Q: What chemical problem does this site on the NYN domain-containing protein from Nostocales pose?

A: Its helices and loops mix nonpolar side chains with charged ones and exposed backbone. A binder has to cover the greasy surface while compensating any polar groups it takes away from water.

Q: The target sequence is: MVAHLPYNGKTSKRKNSVAIFCDIQNVYLSKDKAQLLLNFAQFQGRIDYKKLYYNSHYPGQLTSIKNLESLEIDCINVTDLSKNSADNRLMADCVKLFAPNRTTIPNIIILILGDWDYAGLIALLQAMKIKVIVFAQRGSASPKLMGLVGDNNFHFVDELPNLVNNQY

The starting design, a 65-residue minibinder, is: MKKLSKEEIKDAFEELMKFLEKRYSSESQKKKVERIKKRLENLAKKDPEAYENAIETAYNAIKEL

Modelled complex:
Amino acid sequence: MVAHLPYNGKTSKRKNSVAIFCDIQNVYLSKDKAQLLLNFAQFQGRIDYKKLYYNSHYPGQLTSIKNLESLEIDCINVTDLSKNSADNRLMADCVKLFAPNRTTIPNIIILILGDWDYAGLIALLQAMKIKVIVFAQRGSASPKLMGLVGDNNFHFVDELPNLVNNQY
Amino acid sequence: MKKLSKEEIKDAFEELMKFLEKRYSSESQKKKVERIKKRLENLAKKDPEAYENAIETAYNAIKEL
Repeated sequence: MVAHLPYNGKTSKRKNSVAIFCDIQNVYLSKDKAQLLLNFAQFQGRIDYKKLYYNSHYPGQLTSIKNLESLEIDCINVTDLSKNSADNRLMADCVKLFAPNRTTIPNIIILILGDWDYAGLIALLQAMKIKVIVFAQRGSASPKLMGLVGDNNFHFVDELPNLVNNQY
Repeated sequence: MKKLSKEEIKDAFEELMKFLEKRYSSESQKKKVERIKKRLENLAKKDPEAYENAIETAYNAIKEL
């Protein structure tokens, strides 16, 4: 009665629950890169949430939105012009995943962002034993974010082709 | 961005613990809340600013529920 050789009858664990939260303000995602991101997330587990936050008063954000909507990402328009309004909405939605009435709790959260203002959210999620993976825009991300999540959990969006190919 | 006083941080931490206790309420889940509590207490010692930012983030999010 050997329950398993290493990974024999358990080469795949229970599927993880993955949530994706994107602050499009600081990241450029072409349609191809967004599809690669979804593929990467699907290798991590079942995608239960995929949300993006933008402000339609900034026309530069709107081109990316149509591409991401075409992939069925829930794109949320935060029109409040106060600084960090989209940040606050993203963080609130992320914490709300742990409300008592929810039946599914993500155990992996993928954040597409780059601002150090997210350090509090990341620290909170890590204290809750959530695996936090950050994707950022090369050249515009706070370099401290890599230290916060660890090298294996920090990536630039331009690395997505290699990351997806290396999932085999 | 919303800064809390030291006393407000203590109250916000307790509110976060109550929130988590409601979420992880079964007997088998009680150890999870205690582990989260210990990790946050350790963070408060090692990096008080990161701790306060985490608690403020939770407080502001929970208030919107």

What kind of evidence is there?

A: Structures and binding changes alike are computed, not measured in a lab. Each round makes one or more swaps in the parent sequence, meaning the best design so far, and is judged against it.

Q: Does binding to the target get worse or better with Ala54Ser?

A: Worse, the prediction says, so the parent sequence stays. Ala54, in the binder's third helix, rests against the target's Ala123 and Leu124. Serine keeps both and adds Gly120, but its hydroxyl probably gives up water for little return in these nonpolar surroundings.

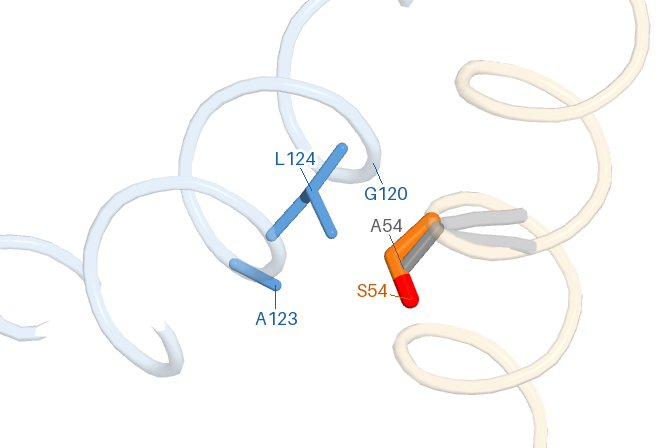
Ala54Ser beside target Gly120, Ala123 and Leu124, with the old side chain gray, the new one orange and target residues blue. Throughout, dashed lines are the polar contacts of just the one model drawn; only those that persist from model to model count as bonds in the text.

Q: Is binding diminished in the Thr57Ile variant?

A: No; it is predicted to be greatly enhanced, and this becomes the parent sequence. On the third helix, either residue meets the target's Met91, Gly120 and Leu121. Isoleucine keeps threonine's branched shape but replaces the hydroxyl with hydrocarbon, which likely suits this greasy patch. Elsewhere, binder Asn53 and Ala54 reach Gly120, Ala58 leaves target Leu124, and Arg23 moves a hydrogen bond from the backbone of target Pro100 to that of Ala99.

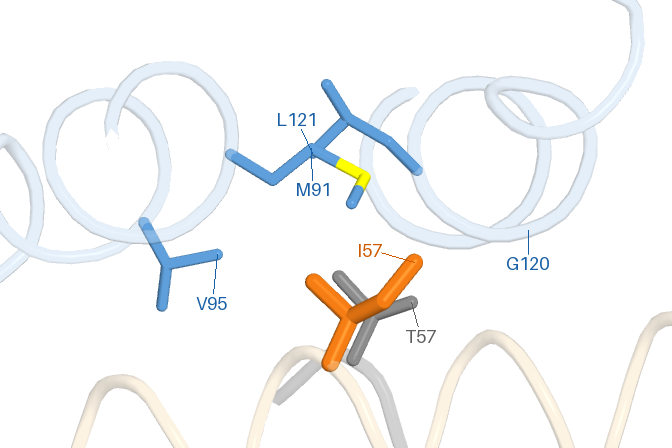
Thr57Ile among target Met91, Val95, Gly120 and Leu121.

Q: Could Arg23Gln weaken the interaction?

A: Yes, it is expected to weaken it severely. Arg23, in the binder's first helix, lies against the target's Phe98, Pro100 and Ile105 and hydrogen-bonds to the backbone of Ala99 and Arg102. With glutamine, the binder cannot be placed reliably. The shorter, neutral side chain presumably cannot reproduce that grip.

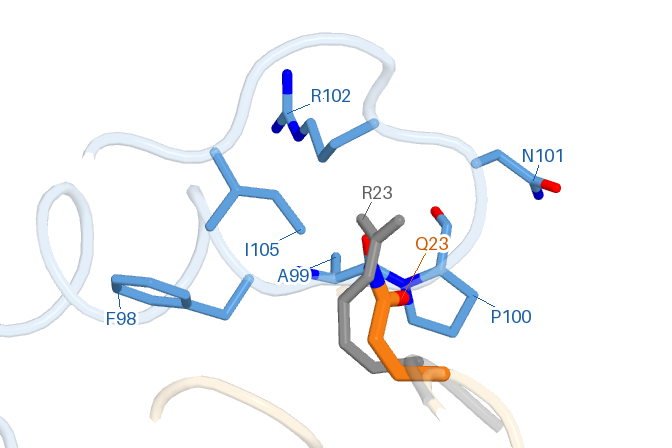
Arg23Gln beside target Phe98, Ala99, Pro100, Arg102 and Ile105.

Q: Does binding get worse or better with Ala54Tyr?

A: Much worse, as modelled. Alanine touches target Gly120 and Leu124, while tyrosine also reaches Val95 and Leu121. The binder shifts, however: its Tyr24 and Arg35 gain contacts, while Arg39 loses target Lys129 and Leu40 loses Ala127. The ring seems too large for the original fit.

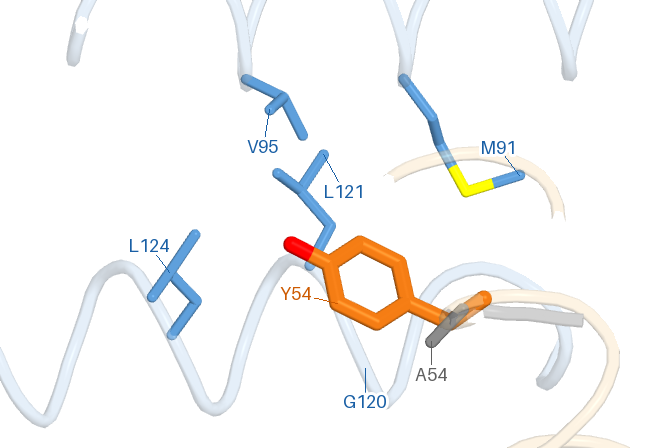
Ala54Tyr near target Val95, Gly120, Leu121 and Leu124, with the old binder laid onto the new pose.

Q: Is binding diminished when Arg23Gln and Ala54Ser come together?

A: Yes, the predicted drop is large, and no dependable bound arrangement emerges. Each swap has already fared poorly alone, so this plausibly combines a lost hold on the target's loop with a hydroxyl facing nonpolar surface.

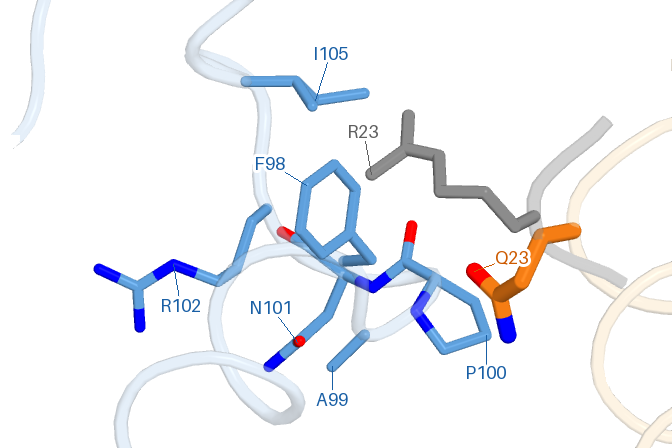
Arg23Gln near target Phe98, Ala99, Pro100 and Arg102, with the variant laid onto the earlier design's pose.

Q: Could Leu43Val with Glu64Leu weaken the interaction?

A: Yes, a sharp weakening is predicted. Leu43, in the second helix, only grazes target Ala123, and valine makes no lasting contact. Glu64, in the third, forms a salt bridge with target Lys96, whereas leucine just brushes Ala92. Losing the charge pair may hurt, as may valine's poorer fit to a helix, but this round cannot separate them.

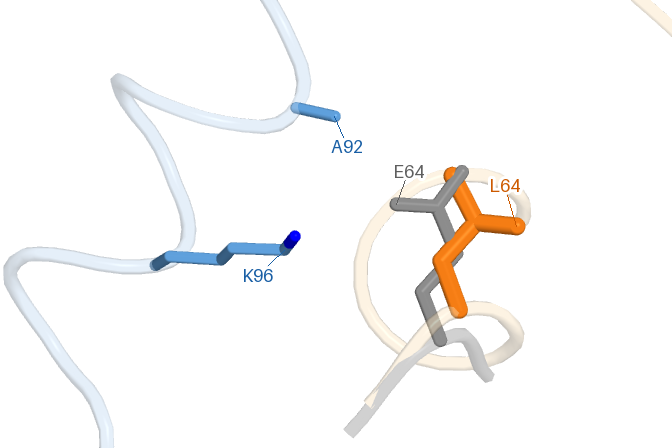
Glu64Leu beside target Ala92 and Lys96.

Q: Is binding worse or better with Arg23Met?

A: Far worse, by the prediction, which settles on no trustworthy placement. Methionine can mimic arginine's greasy stem, but it has no charge and cannot donate hydrogen bonds to the target's backbone. That suggests arginine's tip matters.

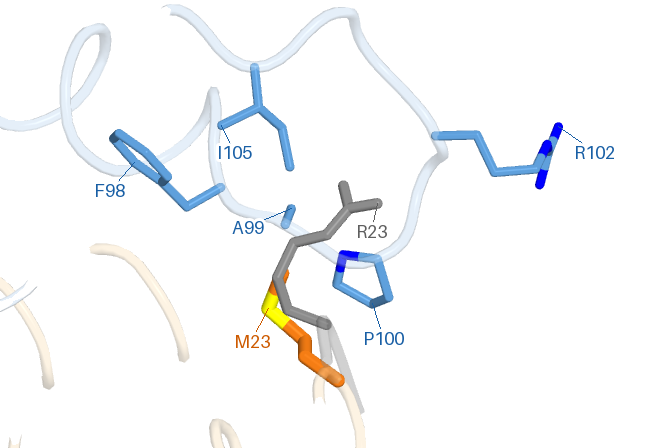
Arg23Met beside target Phe98, Ala99, Pro100, Arg102 and Ile105.

Q: Is binding diminished with Ile57Val plus Glu64Thr?

A: No, it is computed to be about the same, so the parent sequence stays. Valine still meets target Met91, Gly120 and Leu121, and threonine replaces the salt bridge to Lys96 with a hydrogen bond. Some packing elsewhere rearranges, but each new residue seems to cover much of its predecessor's job.

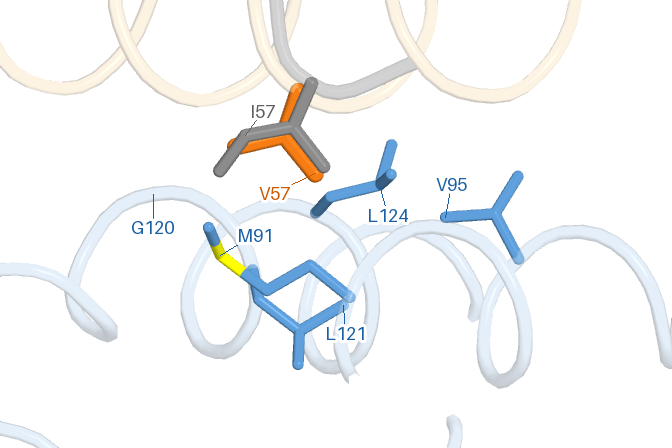
Ile57Val among target Met91, Val95, Gly120, Leu121 and Leu124.

Q: Could Arg39His with Leu40Tyr weaken the interaction?

A: Yes, it is expected to weaken it greatly. Both original residues, on the second helix, lean on target Ala127, and Arg39 also hydrogen-bonds to its backbone. The variant has no convincing docked position. Histidine may be too short or tyrosine too bulky, but neither can be singled out.

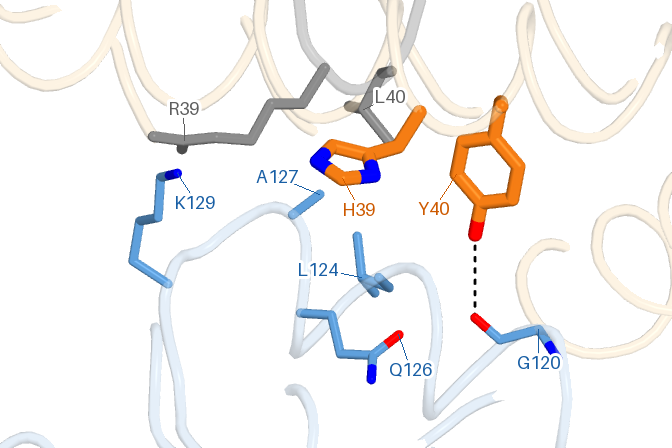
Arg39His and Leu40Tyr near target Leu124, Gln126, Ala127 and Lys129.

Q: Does binding get worse or better with Arg23Lys and Ala54Ser?

A: Much worse, in the prediction, with the binder's position left uncertain. Lysine keeps the positive charge but lacks the flat, branched tip with which arginine bridges target Ala99 and Arg102. Charge alone may not suffice, although the serine, unfavorable earlier, clouds that reading.

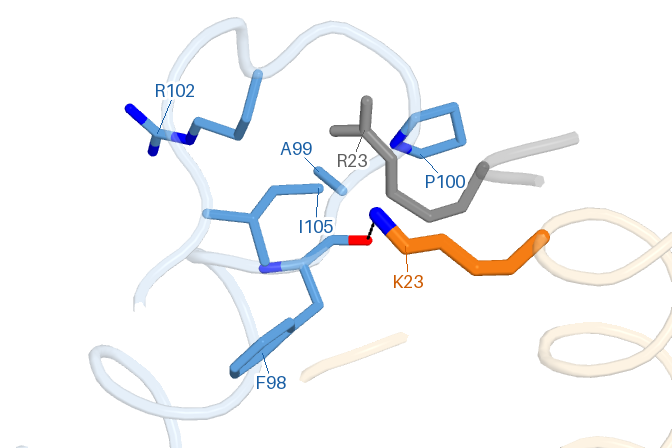
Arg23Lys beside target Phe98, Ala99, Pro100, Arg102 and Ile105.

Q: Is binding diminished in the Arg39Lys variant?

A: Yes, it is predicted to be diminished. Lysine still touches target Ala127 but loses the hydrogen bond to its backbone and the contact with Lys129. Those interactions apparently outweigh the cost of holding arginine near Lys129's positive charge.

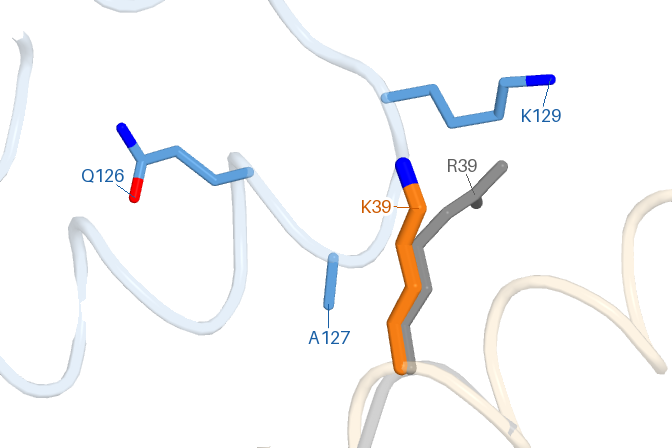
Arg39Lys beside target Gln126, Ala127 and Lys129.

Q: Could Lys18Glu with Ala50Leu weaken the interaction?

A: Unlikely; the pair is predicted to strengthen it greatly, and both swaps join Thr57Ile in the parent sequence. Ala50, on the third helix, scarcely reaches target Gly120, whereas leucine settles against Ala119 and Ala123. Position 18, on the first helix, makes no persistent target contact either way. Covering more nonpolar surface is the likelier explanation, but the charge reversal could contribute too.

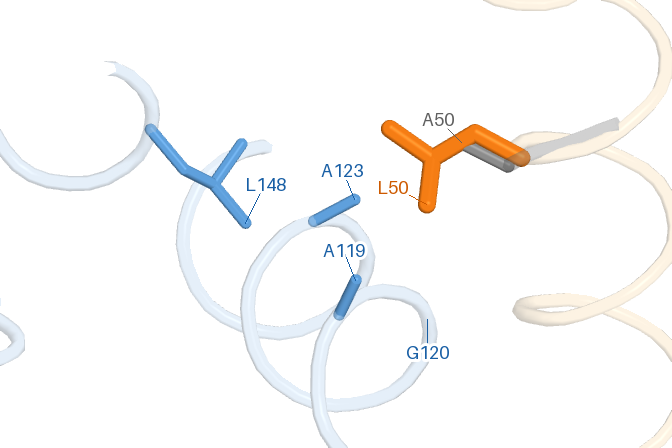
Ala50Leu near target Ala119, Gly120, Ala123 and Leu148.

Q: Is binding worse or better with Lys22Asp?

A: Most likely neither, as modelled, and the swap is not kept. Both side chains touch target Pro100 from the first helix, so this contact seems indifferent to the sign of the charge.

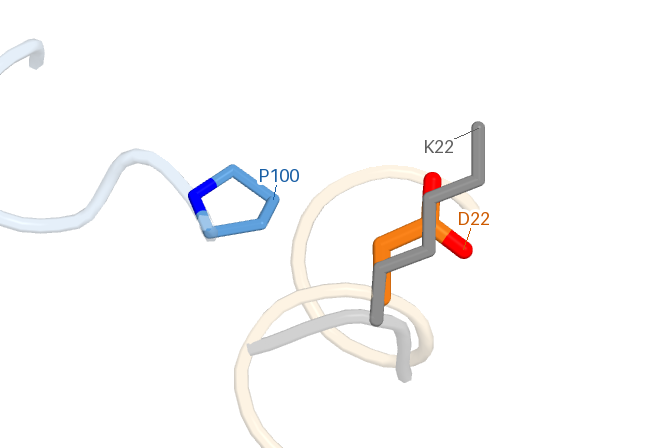
Lys22Asp beside target Pro100.

Q: Is binding diminished with Glu49Lys and Glu64Thr?

A: No, it is predicted to hold about level, and the parent sequence stays. Position 49, on the third helix, has no stable target contact before or after. Glu64 now forms salt bridges with target Arg89 and Lys96, and threonine offers a hydrogen bond to Lys96 instead. Those bridges may add little because water competes for the charges.

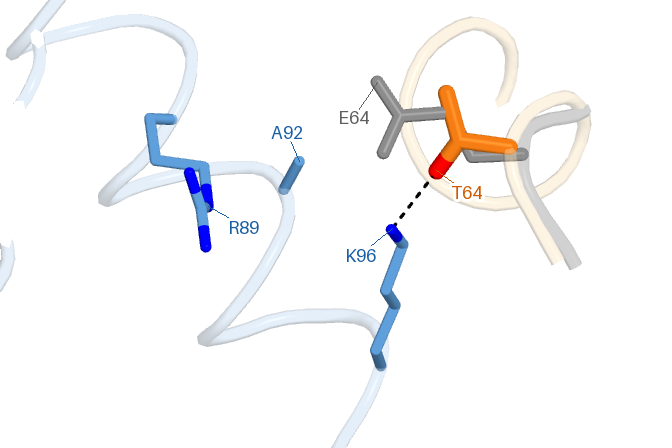
Glu64Thr near target Arg89, Ala92 and Lys96.

Q: Could Phe19Trp weaken the interaction?

A: Unlikely; it is expected to stay similar, and phenylalanine remains. Phe19, on the first helix, covers target Phe98, Ala99 and Pro100. Tryptophan adds Val95, but binder Arg23 loses its contact with Phe98, so gain and loss may cancel.

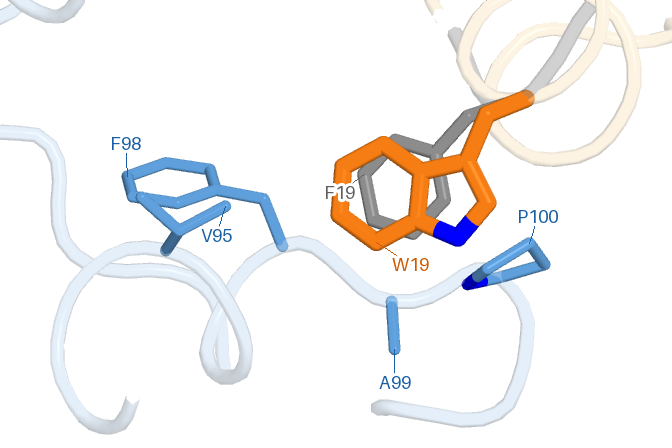
Phe19Trp beside target Val95, Phe98, Ala99 and Pro100.

Q: Does binding get worse or better with Phe19Met and Ala54Asp?

A: Far worse, by the prediction. Methionine keeps target Phe98 and Pro100 but loses Ala99, while aspartate puts a charge against Gly120 and Leu124. Binder Arg39 loses its hydrogen bond to Ala127, and Arg23 leaves Phe98 and shifts a backbone bond from Ala99 to Pro100. Burying the charge is a plausible cost, though either swap could be responsible.

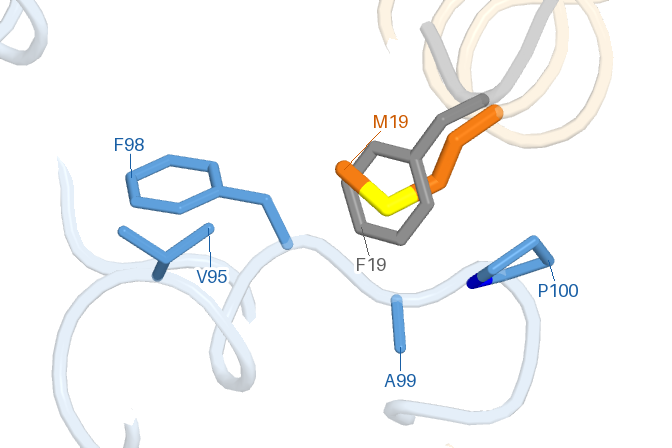
Phe19Met beside target Val95, Phe98, Ala99 and Pro100.

Q: Is binding diminished with Lys22Trp and Arg23Phe?

A: Yes, the computed loss is large. Tryptophan gives up lysine's contact with target Pro100. Phenylalanine touches only Pro100, without arginine's hydrogen bonds. Binder Phe19 also slips off target Ala99, and Glu64 stops resting against Lys96. The result fits the other Arg23 replacements, though tryptophan may share the blame.

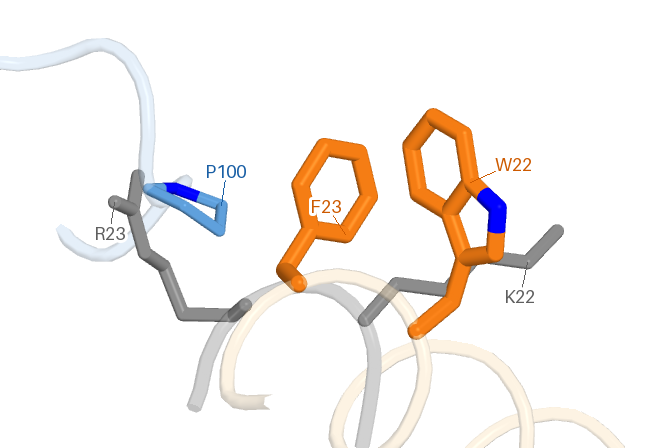
Arg23Phe and Lys22Trp near target Pro100, with the old binder laid onto the new pose.

Q: Which design comes out best overall?

A: The one carrying Lys18Glu, Ala50Leu and Thr57Ile. It is predicted to bind far better than the start, with a confidently modelled interface.

Its sequence is: MKKLSKEEIKDAFEELMEFLEKRYSSESQKKKVERIKKRLENLAKKDPELYENAIEIAYNAIKEL

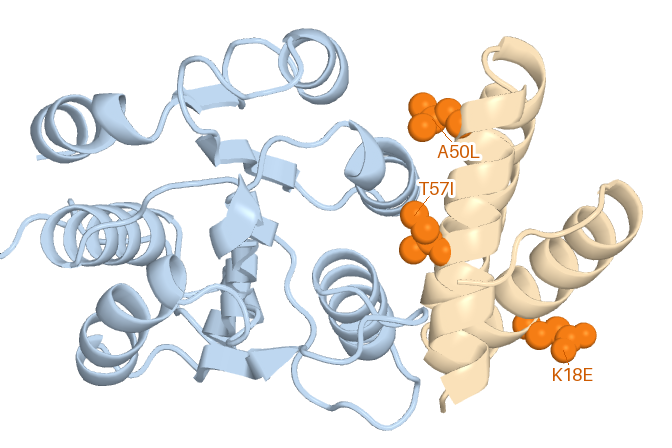
The whole final complex, with the target pale blue, the binder pale orange and the side chains changed by Lys18Glu, Ala50Leu and Thr57Ile as orange spheres.

Q: What does this target want from a binder?

A: The predictions favor nonpolar side chains of fitting size along the binder's third helix. Isoleucine at 57, against target Met91, Gly120 and Leu121, is the clearest gain, and valine appears tolerable. Leucine at 50 covers target Ala119 and Ala123, though its benefit is seen only alongside Glu18. Position 54 does best as alanine, with polar, charged and bulky replacements all appearing in poorer designs.

They also favor arginine where the target offers backbone to bond with: binder Arg23 at Ala99 and Arg102, and binder Arg39 at Ala127. There is more freedom at 19, where phenylalanine or tryptophan serves, at 22, which takes either charge, and at 64, where glutamate or threonine gives target Lys96 a polar partner. The changes to avoid are replacing either arginine, even with lysine, crowding position 54 or making it polar, and possibly making position 64 purely greasy.